Scientist: The target is an MmcQ-like protein, or possibly one domain of it, and the binder is an antibody Fv, numbered sequentially along each chain.

Target: MDIEQVRDYCLQLPGVTEDAPYGPQMVVFRIEGKIFLHLPLEYADPRISIKLPPEEGQELRERYEAVSAAYHLNKRHWNDVLIENRFSEEQIKSWILESYRLVLNGLPKRLREKYSGA

Starting design: VH: EVKLVESGGGLVKPGGSLKLSCAASGFTFDDYEMSWVRQTADKRLEWVASIWDPGKTEYSGSVKGRFTISRDIARNILYLQMSSLRSEDTAMYYCARDGEDEPIFEHWGQGTLVTVSS VL: DVVVTQTPLSLPVSLGDQASISCRSSEVLPIYNGIINLEWYLQKPGQSPKLLIYKVFVRLPGVPDRFSGSGSGTDFTLKISRVEAEDLGVYYCFDNSRPDGKFGGGTKLEIK

Here is the predicted structure of the unmutated complex.
Amino acid sequence: MDIEQVRDYCLQLPGVTEDAPYGPQMVVFRIEGKIFLHLPLEYADPRISIKLPPEEGQELRERYEAVSAAYHLNKRHWNDVLIENRFSEEQIKSWILESYRLVLNGLPKRLREKYSGA
Amino acid sequence: EVKLVESGGGLVKPGGSLKLSCAASGFTFDDYEMSWVRQTADKRLEWVASIWDPGKTEYSGSVKGRFTISRDIARNILYLQMSSLRSEDTAMYYCARDGEDEPIFEHWGQGTLVTVSS
Amino acid sequence: DVVVTQTPLSLPVSLGDQASISCRSSEVLPIYNGIINLEWYLQKPGQSPKLLIYKVFVRLPGVPDRFSGSGSGTDFTLKISRVEAEDLGVYYCFDNSRPDGKFGGGTKLEIK
Repeated sequence: MDIEQVRDYCLQLPGVTEDAPYGPQMVVFRIEGKIFLHLPLEYADPRISIKLPPEEGQELRERYEAVSAAYHLNKRHWNDVLIENRFSEEQIKSWILESYRLVLNGLPKRLREKYSGA
Repeated sequence: EVKLVESGGGLVKPGGSLKLSCAASGFTFDDYEMSWVRQTADKRLEWVASIWDPGKTEYSGSVKGRFTISRDIARNILYLQMSSLRSEDTAMYYCARDGEDEPIFEHWGQGTLVTVSS
Repeated sequence: DVVVTQTPLSLPVSLGDQASISCRSSEVLPIYNGIINLEWYLQKPGQSPKLLIYKVFVRLPGVPDRFSGSGSGTDFTLKISRVEAEDLGVYYCFDNSRPDGKFGGGTKLEIK
């Protein structure tokens, strides 16, 4: 999966916005203002940072060399995933969707209700 | 509300040992990186040690091999085992928790004083 | 090893002045995804340190916009456009770009 496919998939998710709060070299994707994916634009070996339950993230980091703690973020919650030629598109999309849902489920109830079924 | 309370400081002779505790409440303890940061009498701050996953620890060069960071997840307690104490280890020791998404010292305790003197 | 130096050690000001605090590292800070993990903390008398700015220039929610951070490479700056009484205390930069994080020596912002 490449950078453009990640961007396109994120923007298909309900209520997702895109911006660059840390400068032009990285784009983030948000639901109701909360980031669920960091997409750096300048790596030769493309990657994403996604939020997962801590226990799941730890298991993936132990299982896959292509998954590491996101050193520039909270390392319990955030995981760097190498996306090119390491995993199927279905697997990467599943993790992106999981990150989106984890962040969505952490929103106040009034905001979560806007996205029932997402 | 996040609350961090350090204890176990005191007066100890050079070469001695001391174990600090940090009681944590108001958050899911295992979801965060926890750290010790110390402040000497001249107000300089020094990061001491951090722990974020089972077996994932980092130490400053000044304490490596002498100090051990650990935690009891079930009791929500962070520990610092200090051994081979030196006069330069005299400081106020703070417990700190990182941010939900950022690798920052977002919450700090009030500190516990360690004095190493003959 | 990496040494992080702050200047000045003491910065006497009048309320309403601009203030500028320098943080310099002996080595270029690593860049991760175009990001530099350089932070600024304020410690008021009798309190624990409190984060103001992370990733060089990103203010935490509730930090007034009179605080701004900038810099790259080895040189970083915190500016306060109009100093208020609540801004007084000791400011620390923190190089969190490596596992072995390093604080600057501190800058005391105080009234003339």

Where is the site?

Colleague: It centers on the target's Y71–H77 loop and neighboring W78, with Y22, Y43 and K51 also contributing. All the structures and binding effects here are computed, not measured.

Scientist: The first trial is heavy Y32F, where the tyrosine only grazes target N74 and R76. Is that bad news for binding?

Colleague: Neither good nor bad, as predicted, so it isn't kept. Phenylalanine grazes the same residues, suggesting the hydroxyl is dispensable.

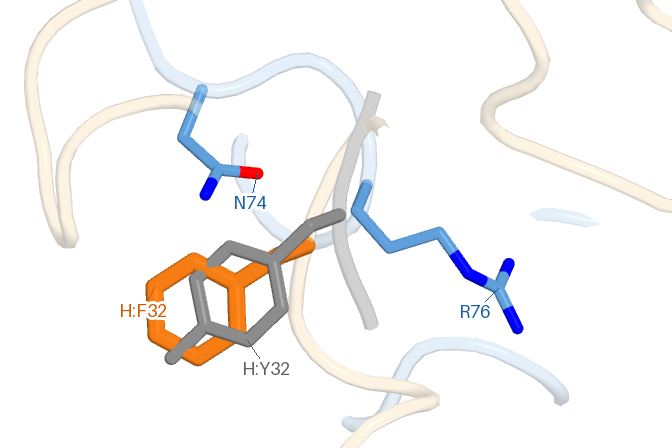
Heavy Y32F near target N74 and R76, with the old side chain gray, the new orange and target residues blue. Here and below, any dashes link polar atoms that lie close in one sampled model; the text goes by what most predictions agree on, which may be fewer bonds.

Scientist: Heavy G99 hydrogen-bonds through its backbone to target N74, and light N37 brushes target Y71 and H72. Is heavy G99N with light N37Y tolerated without losing affinity?

Colleague: Yes, predicted affinity even improves, and both carry forward. Heavy N99 keeps the backbone bond, while light Y37 packs against target H72. The larger ring may fill a gap, though neither change is tried alone.

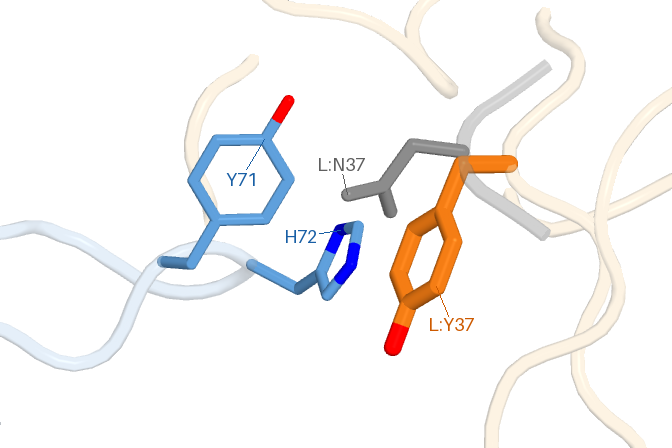
Light N37Y beside target Y71 and H72.

Scientist: Light G34 lies at the fringe of target Y22, Q25 and E42. Which way does affinity move with G34L?

Colleague: Sharply downward in the prediction, with no reliable pose to inspect. Perhaps CDR-L1 needs glycine's small size or backbone freedom.

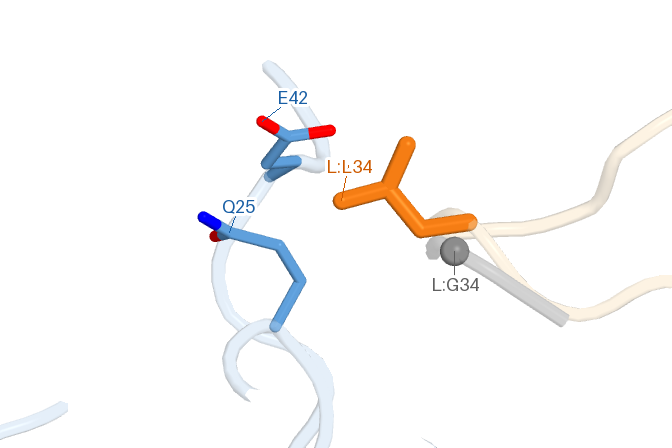
Light G34L with target Q25 and E42.

Scientist: Light K55 rests against target Y22. Any benefit from K55M?

Colleague: None, it's a large predicted liability. The pose is again uncertain, so I can only guess that lysine's charged tip matters.

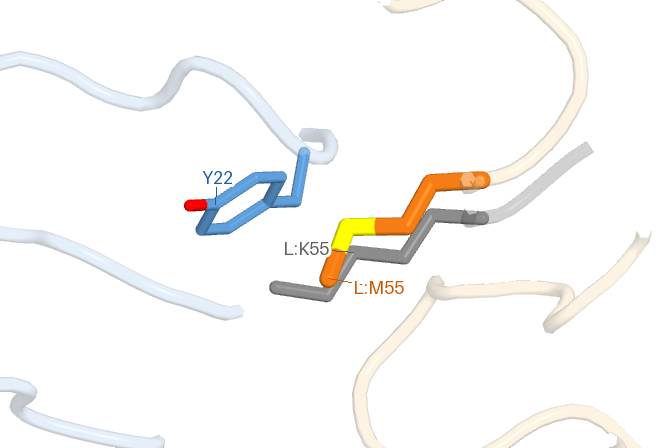
Light K55M with target Y22.

Scientist: Heavy P54 skims target Q58. Light N33 packs against target Q25, P40 and Y43 and hydrogen-bonds to the E42 backbone. Is heavy P54T with light N33Q bad news?

Colleague: Yes, predicted binding weakens. Light Q33 sits against target M26 and P40, without that bond. Heavy T54 skims target K75 and R76, and heavy E33 and D53 lose their salt bridges. Either change could be responsible.

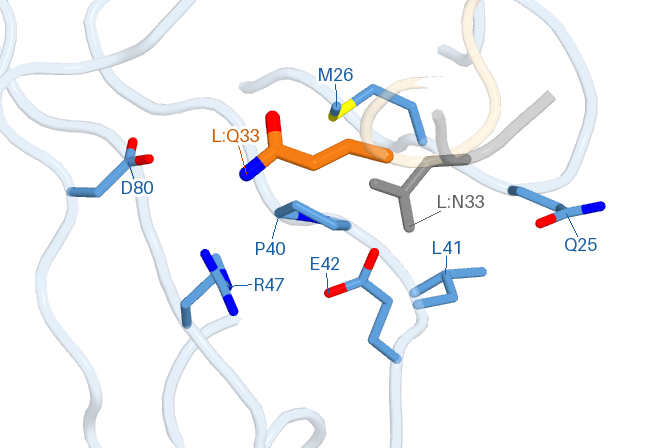
Light N33Q among target Q25, M26, P40 and E42.

Scientist: Heavy D31 packs against target H77 and bonds to it through the backbone. Light G101 has no steady contact. Is heavy D31Y with light G101K tolerated?

Colleague: Yes, and computed affinity rises, so both join the best design so far. Heavy Y31 packs against target P54, E55 and H77, hydrogen-bonds to E55, and makes backbone bonds to N74 and H77. Light K101 makes no lasting contact, so tyrosine's reach is the likelier cause, though it isn't isolated.

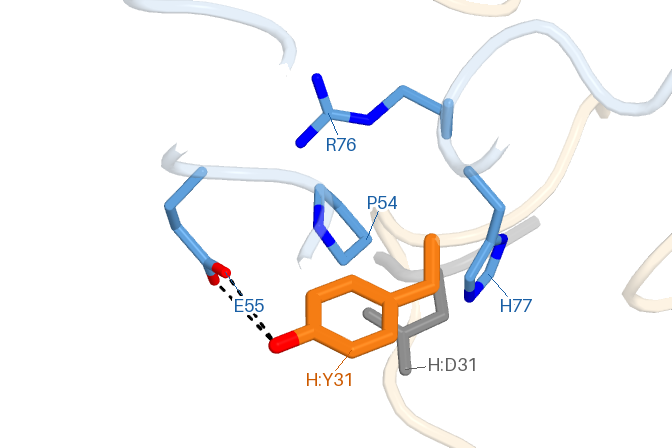
Heavy D31Y near target P54, E55, R76 and H77.

Scientist: Heavy D101 forms a salt bridge with target K51, bonds to N74 backbone to backbone, and both packs against and hydrogen-bonds to W78. Where does affinity go with heavy Y31Q/D101L, which also replaces that new tyrosine?

Colleague: Far down, by prediction. Heavy Q31 holds target N74 and H77 but misses P54 and E55. Heavy L101 packs against target L73 and W78 and keeps the backbone bond, but loses the salt bridge and the W78 hydrogen bond. Their shares of the loss can't be separated.

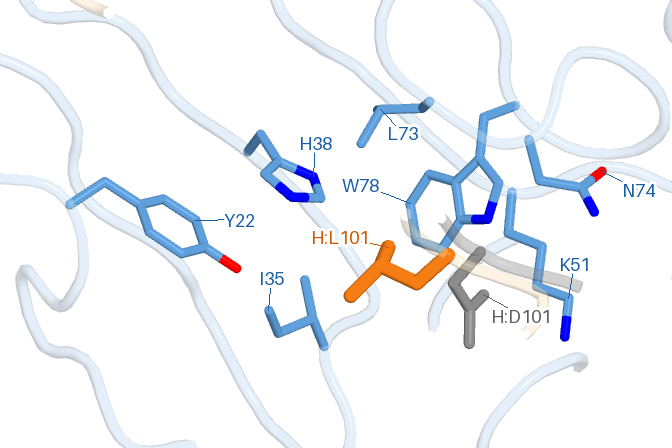
Heavy D101L among target K51, L73, N74 and W78.

Scientist: Any benefit from heavy Y31R alone, where tyrosine spans target P54, E55 and H77?

Colleague: No, it's a predicted liability. Only the backbone bond to target N74 remains, and no salt bridge forms with E55. This patch seems to favor a ring over a complementary charge.

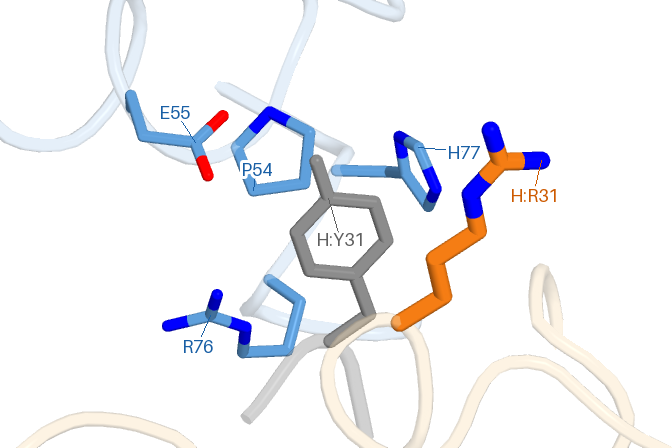
Heavy Y31R near target P54, E55, R76 and H77.

Scientist: Back to heavy Y32, at the edge of target N74 and R76. Is Y32T bad news?

Colleague: Yes, very bad for modelled binding. Threonine just brushes target N74, while heavy D30 loses its hold on target R76 and heavy Y31 its hydrogen bond to target E55. Since phenylalanine is tolerated, the ring probably braces CDR-H1.

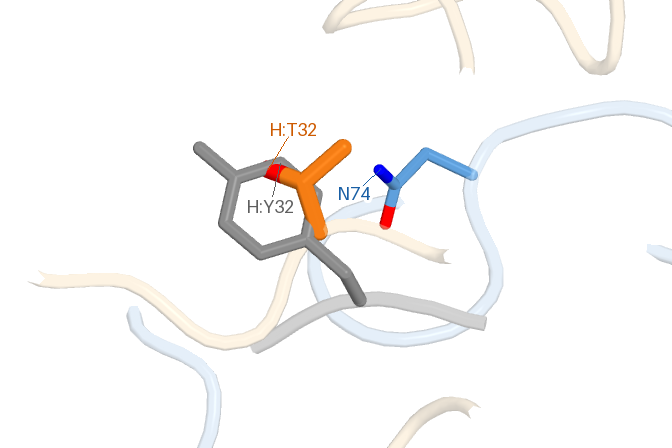
Heavy Y32T beside target N74.

Scientist: Heavy D53 makes salt bridges with target R61 and R76. Is D53G tolerated?

Colleague: Yes, with predicted affinity about unchanged, so it isn't adopted. Glycine makes no steady contact. Those bridges may barely repay the cost of shedding water.

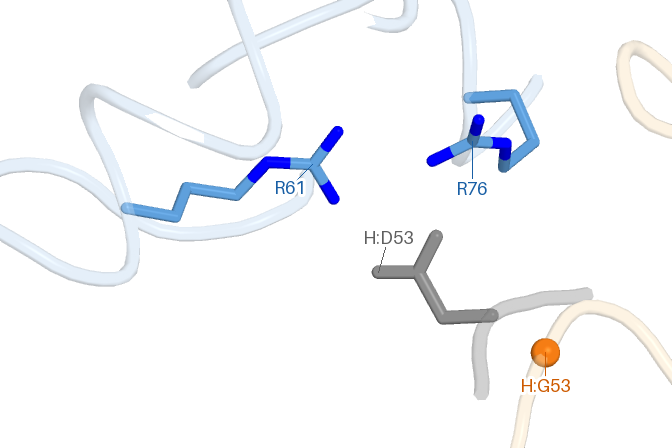
Heavy D53G with target R61 and R76.

Scientist: Heavy P54 again, which hardly reaches target Q58. Which direction with P54V?

Colleague: Steeply downward, computationally. Valine grazes target R61, K75 and R76, and heavy Y31 loses its packing on target E55 and its backbone bond to H77. Contacts also shift in the threonine design, so proline's rigidity may set the shape of CDR-H2.

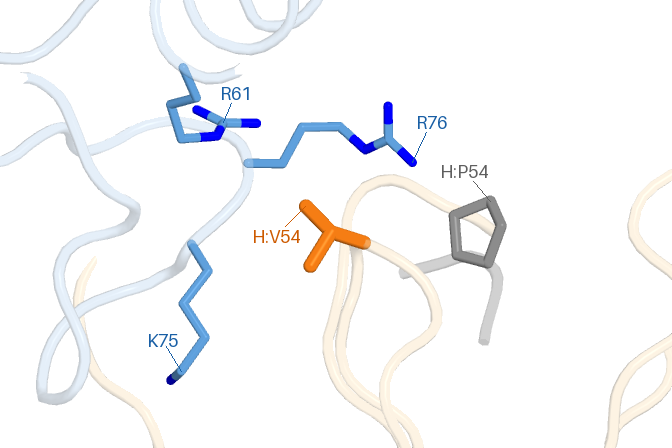
Heavy P54V near target R61, K75 and R76, with the old binder laid onto the new pose.

Scientist: Heavy Y32 borders target N74 and R76, and light N96 brushes target H72. Any benefit from heavy Y32R with light N96K?

Colleague: None, the predicted loss is large. Both new residues barely meet the target, and heavy Y31 lets go of target E55. That fits a bracing role for the lost ring, though the lysine may contribute.

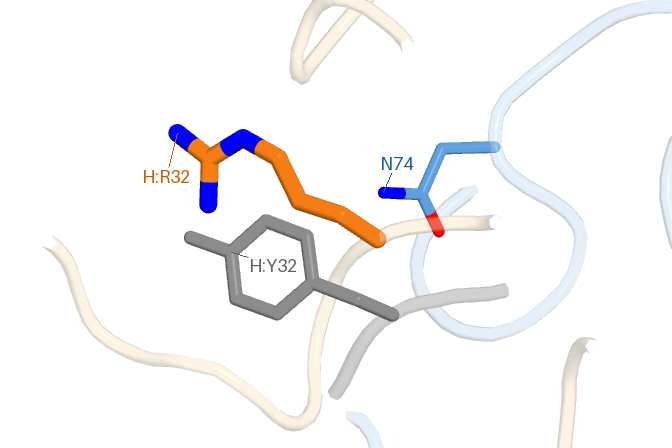
Heavy Y32R beside target N74.

Scientist: Heavy E33 forms a salt bridge with target K75, and light K55 lies against target Y22. Is heavy E33Q with light K55M bad news?

Colleague: Yes, expected binding falls. Neutral heavy Q33 scarcely reaches target K75. Light M55 still packs against target Y22, but light F57 and V58 no longer do. K55M already fares poorly alone, so the salt bridge's worth remains unclear.

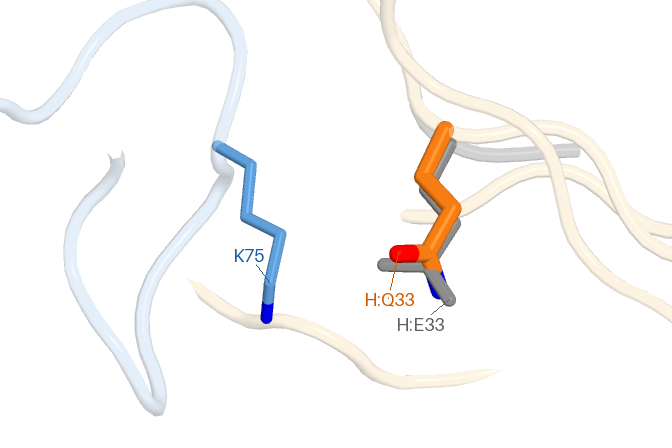
Heavy E33Q beside target K75.

Scientist: Heavy D101 engages target K51, N74 and W78, and framework residue light Y54 grazes target Y22. Is heavy D101W with light Y54V tolerated?

Colleague: Yes, predicted affinity holds roughly level, and neither is kept. Heavy W101 retains the backbone bond to target N74 and packs against W78, while light V54 loses touch. Aromatic packing may offset the missing salt bridge, so aspartate doesn't appear essential.

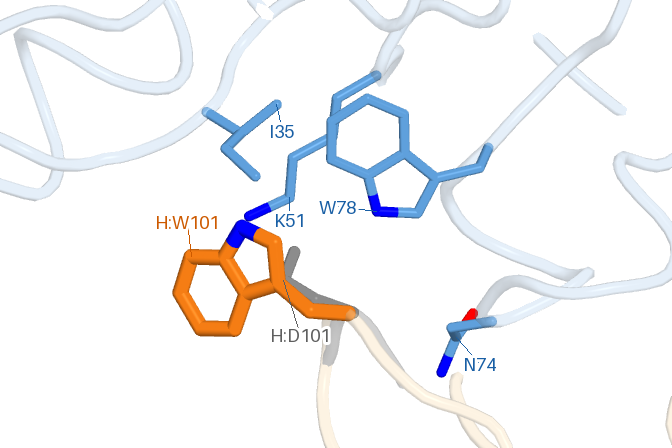
Heavy D101W among target K51, N74 and W78.

Scientist: Heavy P103 packs against target H72 and L73. Where does affinity move with P103N?

Colleague: Upward in the prediction, so it's kept. Asparagine packs against the same residues, so contacts don't explain the gain. CDR-H3 might settle more easily without proline.

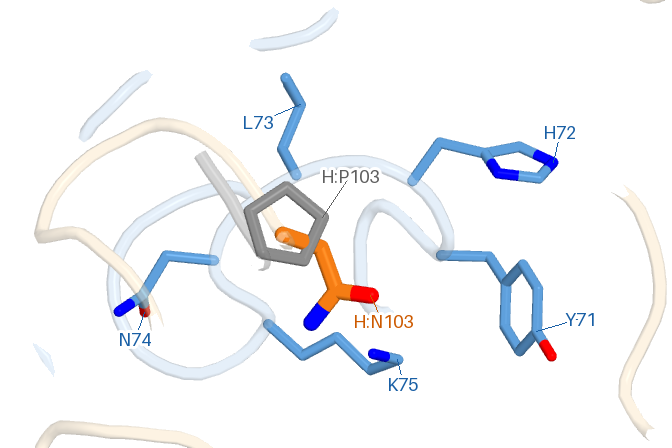
Heavy P103N along the target loop from Y71 to K75.

Scientist: Which design is best overall?

Colleague: That one, carrying heavy D31Y/G99N/P103N and light N37Y/G101K. It is predicted to bind far better than the start, with a confidently modelled interface.

Final design: VH: EVKLVESGGGLVKPGGSLKLSCAASGFTFDYYEMSWVRQTADKRLEWVASIWDPGKTEYSGSVKGRFTISRDIARNILYLQMSSLRSEDTAMYYCARDNEDENIFEHWGQGTLVTVSS VL: DVVVTQTPLSLPVSLGDQASISCRSSEVLPIYNGIIYLEWYLQKPGQSPKLLIYKVFVRLPGVPDRFSGSGSGTDFTLKISRVEAEDLGVYYCFDNSRPDKKFGGGTKLEIK

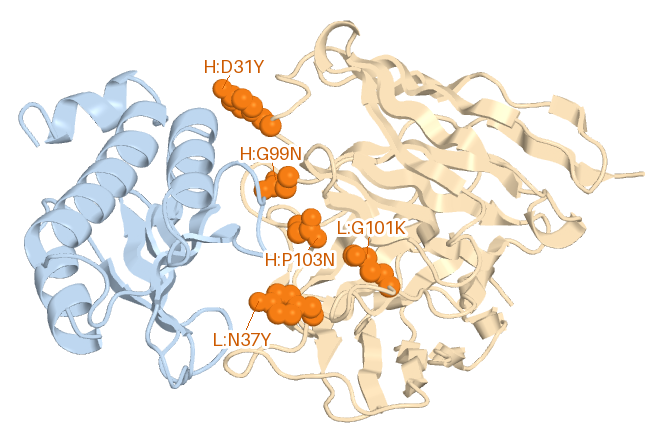
The final complex, with the target pale blue, the binder pale orange and side chains that differ from the start as orange spheres.

Scientist: So what does this target want from a binder?

Colleague: The predictions favor tyrosine at heavy 31 against target P54, E55 and H77, and probably at light 37 against target H72. CDR-H3 grips target N74, largely through backbone bonds, with aspartate or possibly tryptophan at heavy 101 against target W78 and asparagine at heavy 103. Acidic heavy D30, E33 and E100 meet target R76, K75 and K51, though heavy D53 shows that a salt bridge can be dispensable. Light K55, F57 and V58 cover target Y22.

They also favor keeping an aromatic ring at heavy 32, proline at heavy 54 and glycine at light 34, and avoiding arginine at heavy 31 and methionine at light 55. Residues that hardly touch this target aren't necessarily free to change, probably because they shape the loops that do.